# A nanobody against an Mrr-like N-terminal domain

A methionine near the end of a helix offered its flexible, hydrophobic side chain at a site on the target, a bacterial restriction system protein with an Mrr-like N-terminal domain. Every structure and outcome here came from computation, not from an assay.

Target sequence: MTIPDYQTLMLPVLAIAAEGETRVPLVADKIANMVGLTEEEREQMLPSGKQRLLHNRIHWAKFYMTKAGLIKSPKRGLFIATDAGRTLLAKQPTSIDVELLKSYPTFVEFYGAASSGALSIETP

Starting nanobody: QLQLVESGGGLVQAGGSMRLSCAASRNIELFIMGWHRQAPGKQRELVAKILAGIAVYADSVKGRFTISRDNTKNTVYLQMNSLKVEDTAVYYCAAYDILRKPDYWGQGTQVTVSS

Here is the predicted structure of the unmutated complex.
Amino acid sequence: MTIPDYQTLMLPVLAIAAEGETRVPLVADKIANMVGLTEEEREQMLPSGKQRLLHNRIHWAKFYMTKAGLIKSPKRGLFIATDAGRTLLAKQPTSIDVELLKSYPTFVEFYGAASSGALSIETP
Amino acid sequence: QLQLVESGGGLVQAGGSMRLSCAASRNIELFIMGWHRQAPGKQRELVAKILAGIAVYADSVKGRFTISRDNTKNTVYLQMNSLKVEDTAVYYCAAYDILRKPDYWGQGTQVTVSS
């Protein structure tokens, strides 16, 4: 099995966050179990060696959905779905990706600045 | 692999109630779980779906049916109240893996509502 990319992770991350406050390590455990990742795959690191690939991709999924107003962090290290996030889930999307997030004005403002090169953003 | 087994179907009088169960062979938290039905000579139609505690219903059953999920038992339920003859159908449990494909289906359970 390969580690899902950050767009693939958006829907699962939002679904877990809609059930209550959560943390990236807990989300990573649930996704790793669901996908059936081996111990080697779970421990796969970014080239920098500073963060696990799965955790990094979950952080990016969370970050983008936060910019769209779908997730909020009431406390450092914790996050939860917003009412907008729950409303999106009620529409029963089969996936969440950047094109879907562009339907949210706050995301468009963020993404427009990032796309024009006004911000330096490392791709996940 | 995910296996789905429905139970709880049978014969019931109009106005009555019935609860269907769907036992899954593994954890269902990251699946969209649903019930579909197919009446004789008709296309299979969605009845209800649930993900993350959020349920969606077909207009024809809204207010009468309730879908619920118990993740500790890997089980999904359909509580059907105020049953009508037009609710007669084979009811199928379905699961959509939100990380991967494909969809999974049970073999179905017959619900017959008599007048």
């Amino acid at each position: 099995m390969t580690i899902p990319d950050y767009q693939t992770l958006m829907l699962p991350v939002l679904a877990i966050a809609a059930e209550g406050e959560t943390r990236v390590p807990l989300v990573a455990d649930k996704i790793a179990n669901m996908v059936g990742l081996t111990e080697e795959e779970r421990e796969q690191m970014l080239p920098s060696g500073k963060q696990r690939l799965l955790h990094n991709r979950i952080h990016w999924a969370k970050f983008y959905m936060t910019k769209a107003g779908l997730i909020k962090s009431p406390k450092r290290g914790l996050f939860i779905a917003t009412d907008a996030g729950r409303t999106l889930l009620a529409k029963q999307p089969t996936s969440i990706d950047v094109e879907l997030l562009k339907s949210y004005p706050t995301f468009v403002e963020f993404y427009g600045a990032a796309s024009s090169g006004a911000l330096s953003i490392e791709t996940p | 692999q995910l296996q789905l087994v429905e139970s709880g179907g049978g014969l019931v009088q109009a106005g009555g109630s019935m609860r269907l169960s769907c036992a899954a062979s593994r954890n269902i938290e990251l699946f969209i779980m649903g019930w579909h039905r197919q009446a004789p000579g008709k296309q299979r139609e969605l009845v209800a779906k649930i993900l993350a505690g959020i349920a969606v219903y077909a207009d024809s059953v809204k207010g009468r049916f309730t879908i619920s999920r118990d993740n500790t038992k890997n089980t999904v339920y359909l509580q059907m109240n105020s049953l009508k003859v037009e609710d007669t159908a084979v009811y199928y449990c379905a699961a959509y893996d939100i990380l991967r494909k494909p969809d999974y289906w049970g073999q179905g359970t017959q619900v017959t509502v008599s007048s």

That methionine, target M34, met the nanobody's CDR1 and CDR3 loops, while CDR2 lay against target A15 and the stretch from R86 to Q92. Numbering is sequential along each chain, and residues belong to the binder unless assigned to the target. Each mutant was made from, and compared with, the best design so far, called the incumbent.

## CDR1 and CDR2

Together, I32F in CDR1 and A52H in CDR2 made predicted binding far weaker. I32 had lacked a steady contact, whereas A52 had rested against target A15 and E19. The mutant could not be placed reliably, so crowding by the larger rings was only a possibility, and neither replacement could be blamed alone.

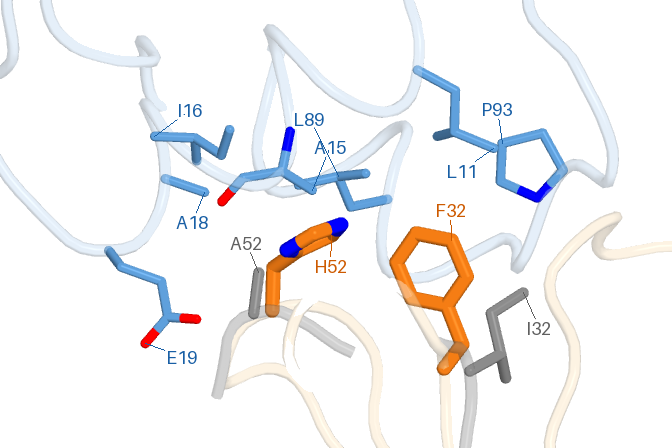
I32F and A52H laid onto the earlier pose, with old side chains gray, new ones orange, and target residues including A15, E19 and P93 blue. Each close-up shows one of several predicted models, with close polar atoms joined by dashes; the text follows the consensus of the predictions, so the two can differ.

The CDR1 replacement F31W was flagged for a large drop in predicted affinity. Phenylalanine had lain against target M34, but tryptophan yielded no trustworthy model of the complex. The larger indole may not have fitted, and F31 stayed.

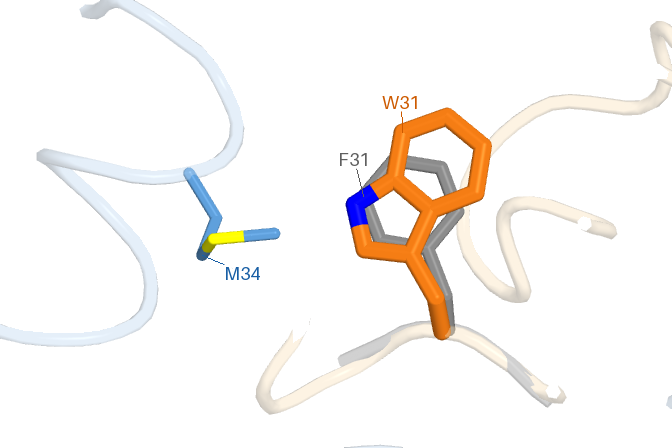
F31W beside target M34.

K49L in CDR2 was expected to weaken the complex. Lysine had leaned on target Q92, whereas leucine met target W60 with the nanobody docked differently. The loss therefore could not be reduced to a local contact, and the starting design remained the incumbent.

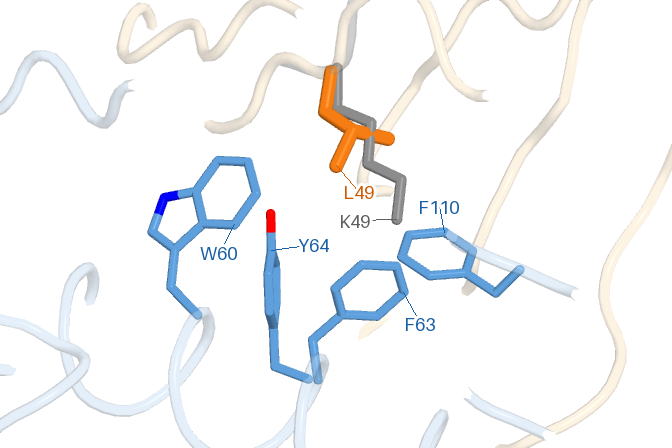
K49L near target W60, F63, Y64 and F110, with the old binder laid onto the new pose.

## CDR3 and the neighbouring edge of CDR1

For Y96N in CDR3, the computed call was no real difference. Tyrosine had only grazed target T94, and asparagine found no lasting partner, so there was apparently little to lose. Y96 was retained.

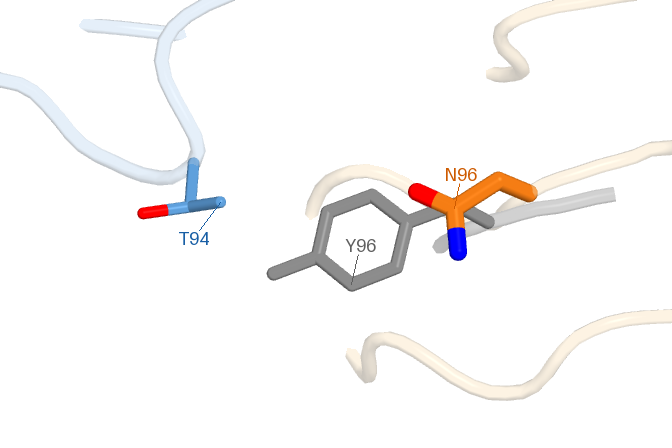
Y96N beside target T94.

I98L in CDR3 was classed as affinity-enhancing in the prediction, and the mutant became the incumbent. Both isomers sat against target L11 and P12. Elsewhere, R100 settled against target V35, and E29 no longer lay close to the like-charged target E19. Those shifts may have helped, but the contacts at position 98 did not explain the gain.

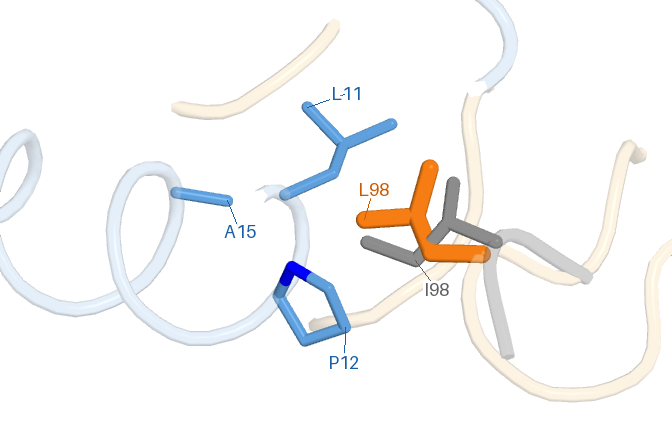
I98L with target L11, P12 and A15.

The model suggested that I32R in CDR1 with L99I in CDR3 left affinity higher than before, and both were carried forward. Where I32 had merely brushed target P93, arginine hydrogen-bonded to its backbone and both touched and hydrogen-bonded to target Q92. I99 kept leucine's contacts with target P12, I31 and M34 and added target P4 and V35. D97 also reached target M34, although R100 let go of target V35. The new hydrogen bonds, the broader hydrophobic coverage or both could have been responsible.

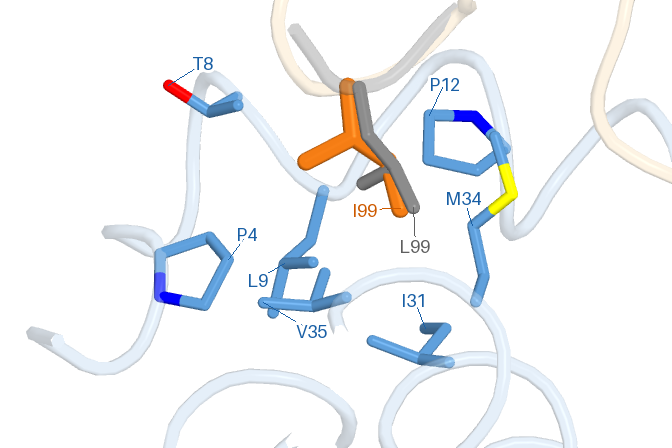
L99I among target P4, P12, I31, M34 and V35.

## The polar rim and CDR3

E29A in CDR1 made predicted binding weaker and was discarded. Glutamate had lain along target K30 and formed a salt bridge with it, while alanine made no persistent contact. That attraction apparently outweighed any repulsion from target E19, which was again close to E29 in the incumbent.

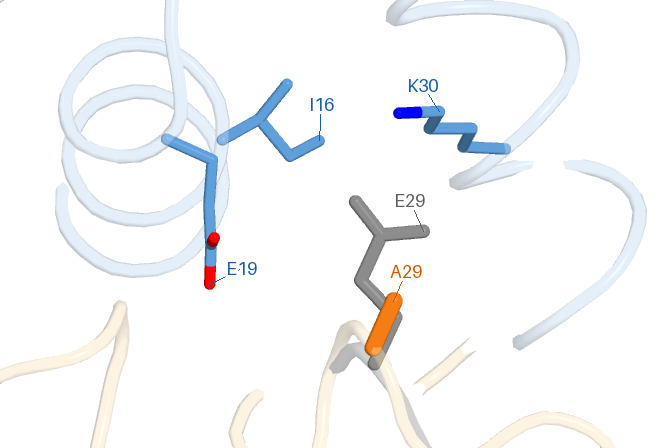
E29A with target I16, E19 and K30.

P102E in CDR3 registered a rise in predicted affinity and joined the incumbent. Neither proline nor glutamate steadily touched the target, so direct contacts offered no explanation. Elsewhere, L51 met target L89, I54 gained a backbone hydrogen bond to target Q92, and R100 regained its bond to the backbone of target V35. However, I99 lost target I31, and K101 lost a hydrogen bond to the backbone of target T94.

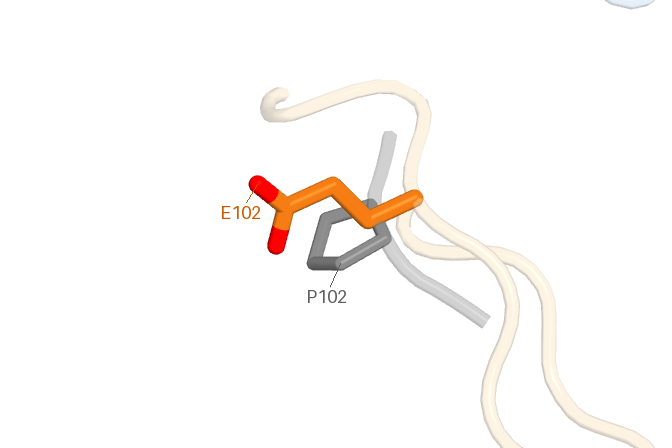
P102E, with no target residue near enough to draw.

Y96H was expected to leave the strength of the complex essentially unchanged and was not adopted. By now tyrosine lay against target T94 and hydrogen-bonded to its backbone. Histidine did neither, but K101 bonded to that backbone instead, perhaps compensating.

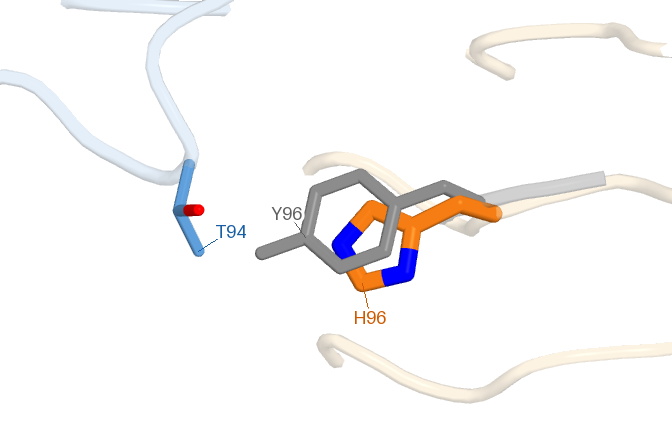
Y96H beside target T94.

For the reversion L98I, the predicted verdict was little difference, so L98 stayed. Either side chain again covered target L11 and P12. Leucine's earlier advantage thus seemed to depend on the surrounding sequence.

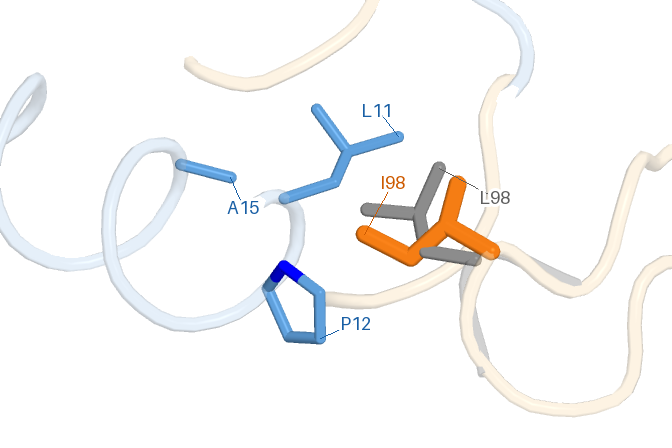
L98I with target L11, P12 and A15.

## Around target Q92

R32Q was computed to be affinity-neutral, and arginine was kept. R32 had pressed against target Q92 and hydrogen-bonded to its backbone, and glutamine also hydrogen-bonded to that residue. A neutral polar side chain appeared to serve as well as a charged one.

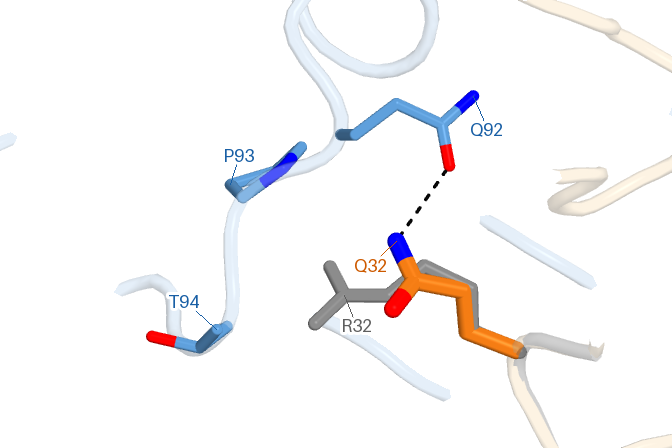
R32Q with target Q92, P93 and T94.

The model suggested that V56L in CDR2 left affinity about where it was, and the incumbent stood. Valine and leucine both rested on target Q92, so the extra carbon reached no new partner.

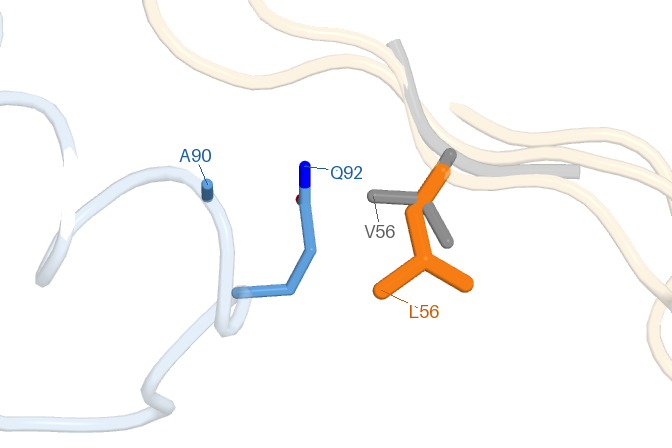
V56L with target A90 and Q92.

## The helical face and its borders

L30Y in CDR1 made predicted binding far weaker. Leucine had nestled among target P12, I16, I31 and M34. Tyrosine kept target I16 and M34 and hydrogen-bonded to target K30, but lost target P12 and I31, while neighbouring F31 came away from target M34. A long, polar-tipped ring probably suited this hydrophobic patch poorly, and L30 stayed.

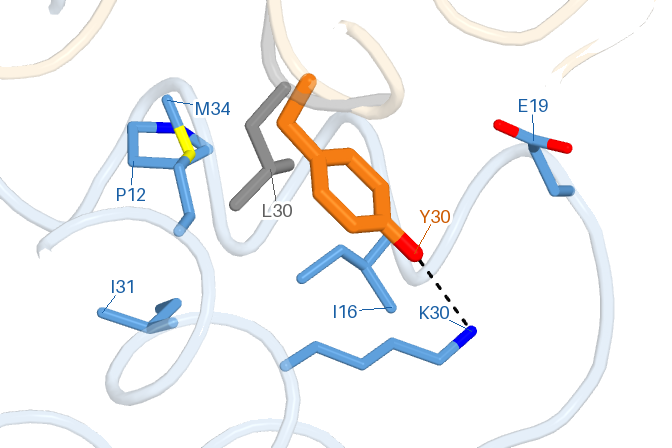
L30Y among target P12, I16, K30, I31 and M34.

The double replacement E29D and Y96F registered as flat in predicted affinity and was not kept. The shorter aspartate no longer lay along target K30 but preserved the salt bridge. Phenylalanine still touched target T94 without tyrosine's hydrogen bond, and K101 again bonded to that backbone. Set beside E29A, this suggested that charge mattered more than length at position 29.

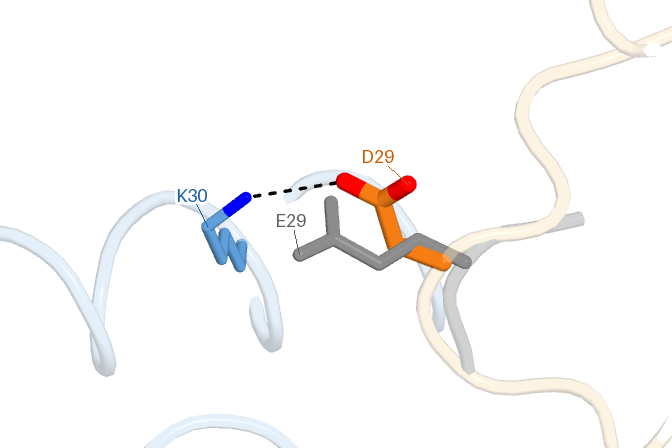
E29D beside target K30.

L30I with the CDR3 replacement R100D was expected to weaken the complex greatly, and the pair was rejected. Isoleucine retained target P12, I16 and M34 but missed target I31. Arginine had touched target M1 and hydrogen-bonded to the backbone of target V35, whereas aspartate, short and unable to donate such a bond, held neither. Either replacement could have caused the loss.

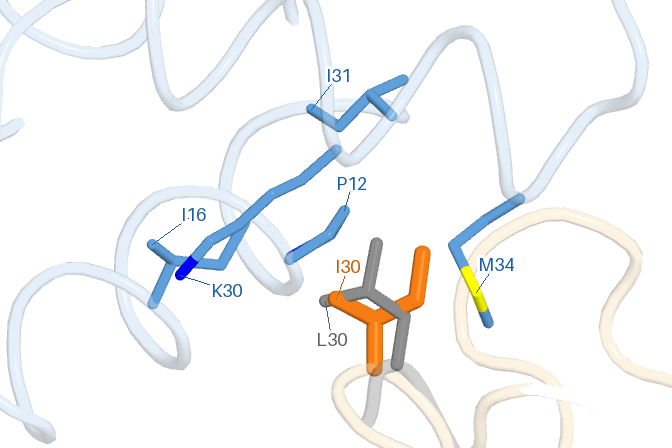
L30I among target P12, I16, K30, I31 and M34.

L51V in CDR2 with K101S in CDR3 was classed as affinity-neutral in the prediction, leaving the incumbent in place. Leucine had rested on target L89, while valine only skimmed target A15 and L89. Lysine and serine alike scarcely reached target T94. New contacts from K49 to target Q92 and from V56 to target A90 may have offset the looser fit.

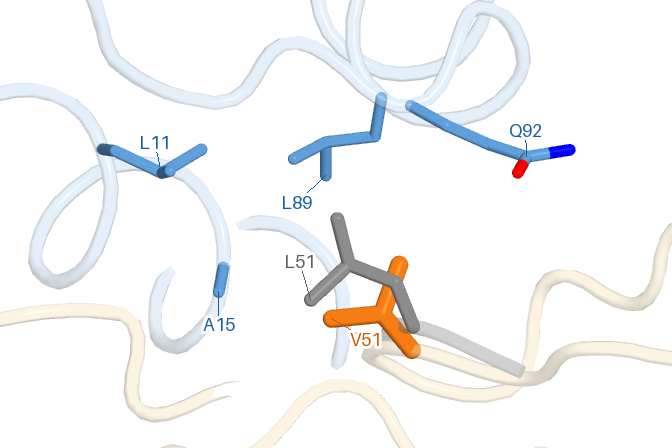
L51V with target L11, A15, L89 and Q92.

The model suggested that A52K left affinity lower than before, so alanine stayed. Alanine had touched target A15, and lysine added target I16 and a salt bridge with target E19. However, L51 lost target L89 and I54 lost target R86. The longer side chain may have displaced CDR2, an inference compatible with the earlier mutant containing A52H.

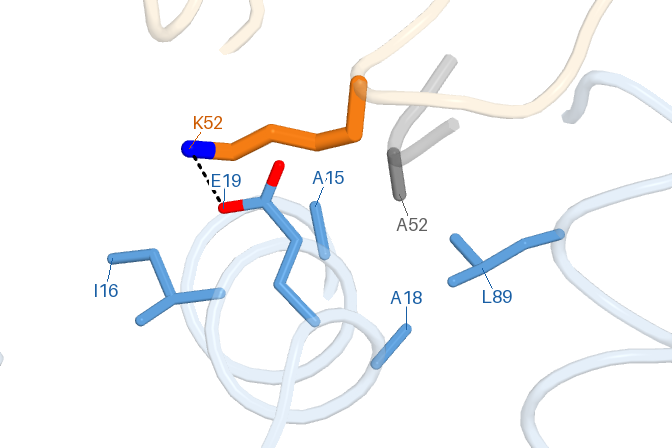
A52K with target A15, I16, A18, E19 and L89.

For L30I with R32I, the computed call was far worse. I30 held target I16 and M34 but lost target P12 and I31. I32 gave up arginine's hydrogen bond and only brushed target Q92 and P93, while F31 and D97 parted from target M34. Both mutants containing L30I had fared badly, casting suspicion on isoleucine's branching near the backbone, but that replacement was never tested alone.

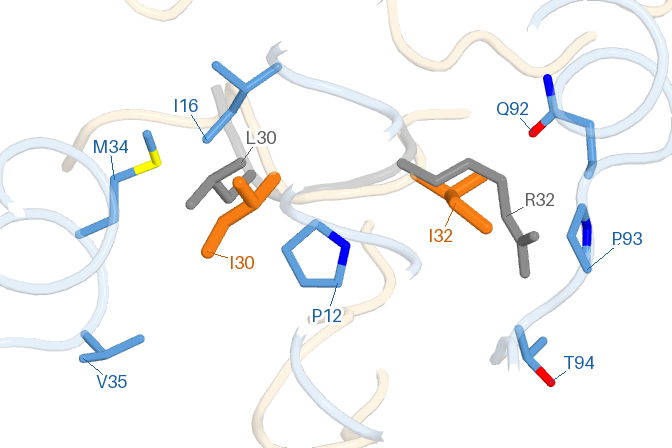
L30I and R32I with target residues including P12, I16, M34, Q92 and P93.

## The whole interface

The best design carried I32R, I98L, L99I and P102E. It was predicted to bind far better than the starting nanobody, and its interface was modelled with confidence.

Final nanobody: QLQLVESGGGLVQAGGSMRLSCAASRNIELFRMGWHRQAPGKQRELVAKILAGIAVYADSVKGRFTISRDNTKNTVYLQMNSLKVEDTAVYYCAAYDLIRKEDYWGQGTQVTVSS

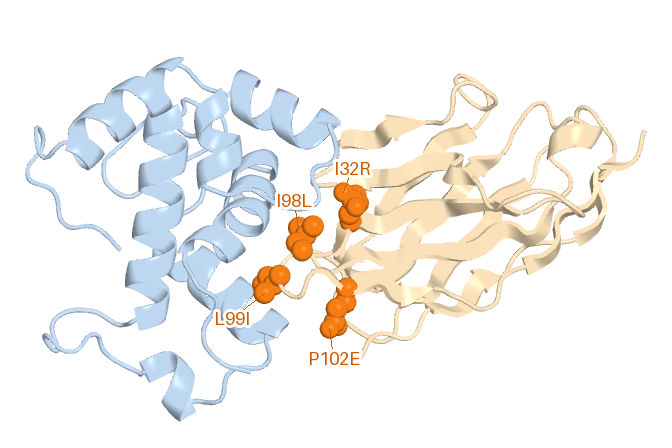
The final complex, with the target pale blue, the binder pale orange, and side chains differing from the start as orange spheres.

The predictions favored a hydrophobic centre over target L11, P12, I16 and M34, built from leucine at binder position 30, phenylalanine at 31, and branched aliphatic side chains at 98 and 99. Around it, they favored an acid at 29 facing target K30, a small residue at 52 against target A15, and glutamate over proline at 102, away from direct contact. The best models also had K49 and a hydrogen-bonding side chain at 32 beside target Q92, and R100 at the backbone of target V35, although the benefits at 32, 99 and 100 were never isolated.

Positions 51, 56, 96 and 101 tolerated the replacements tried. The changes to avoid were bulkier side chains at 30, 31 or 52, removal of the acid at 29, leucine at 49 and, less certainly, isoleucine at 30 or aspartate at 100. In these predictions, a new hydrogen bond or salt bridge did not appear to repay disturbed packing along the helical face.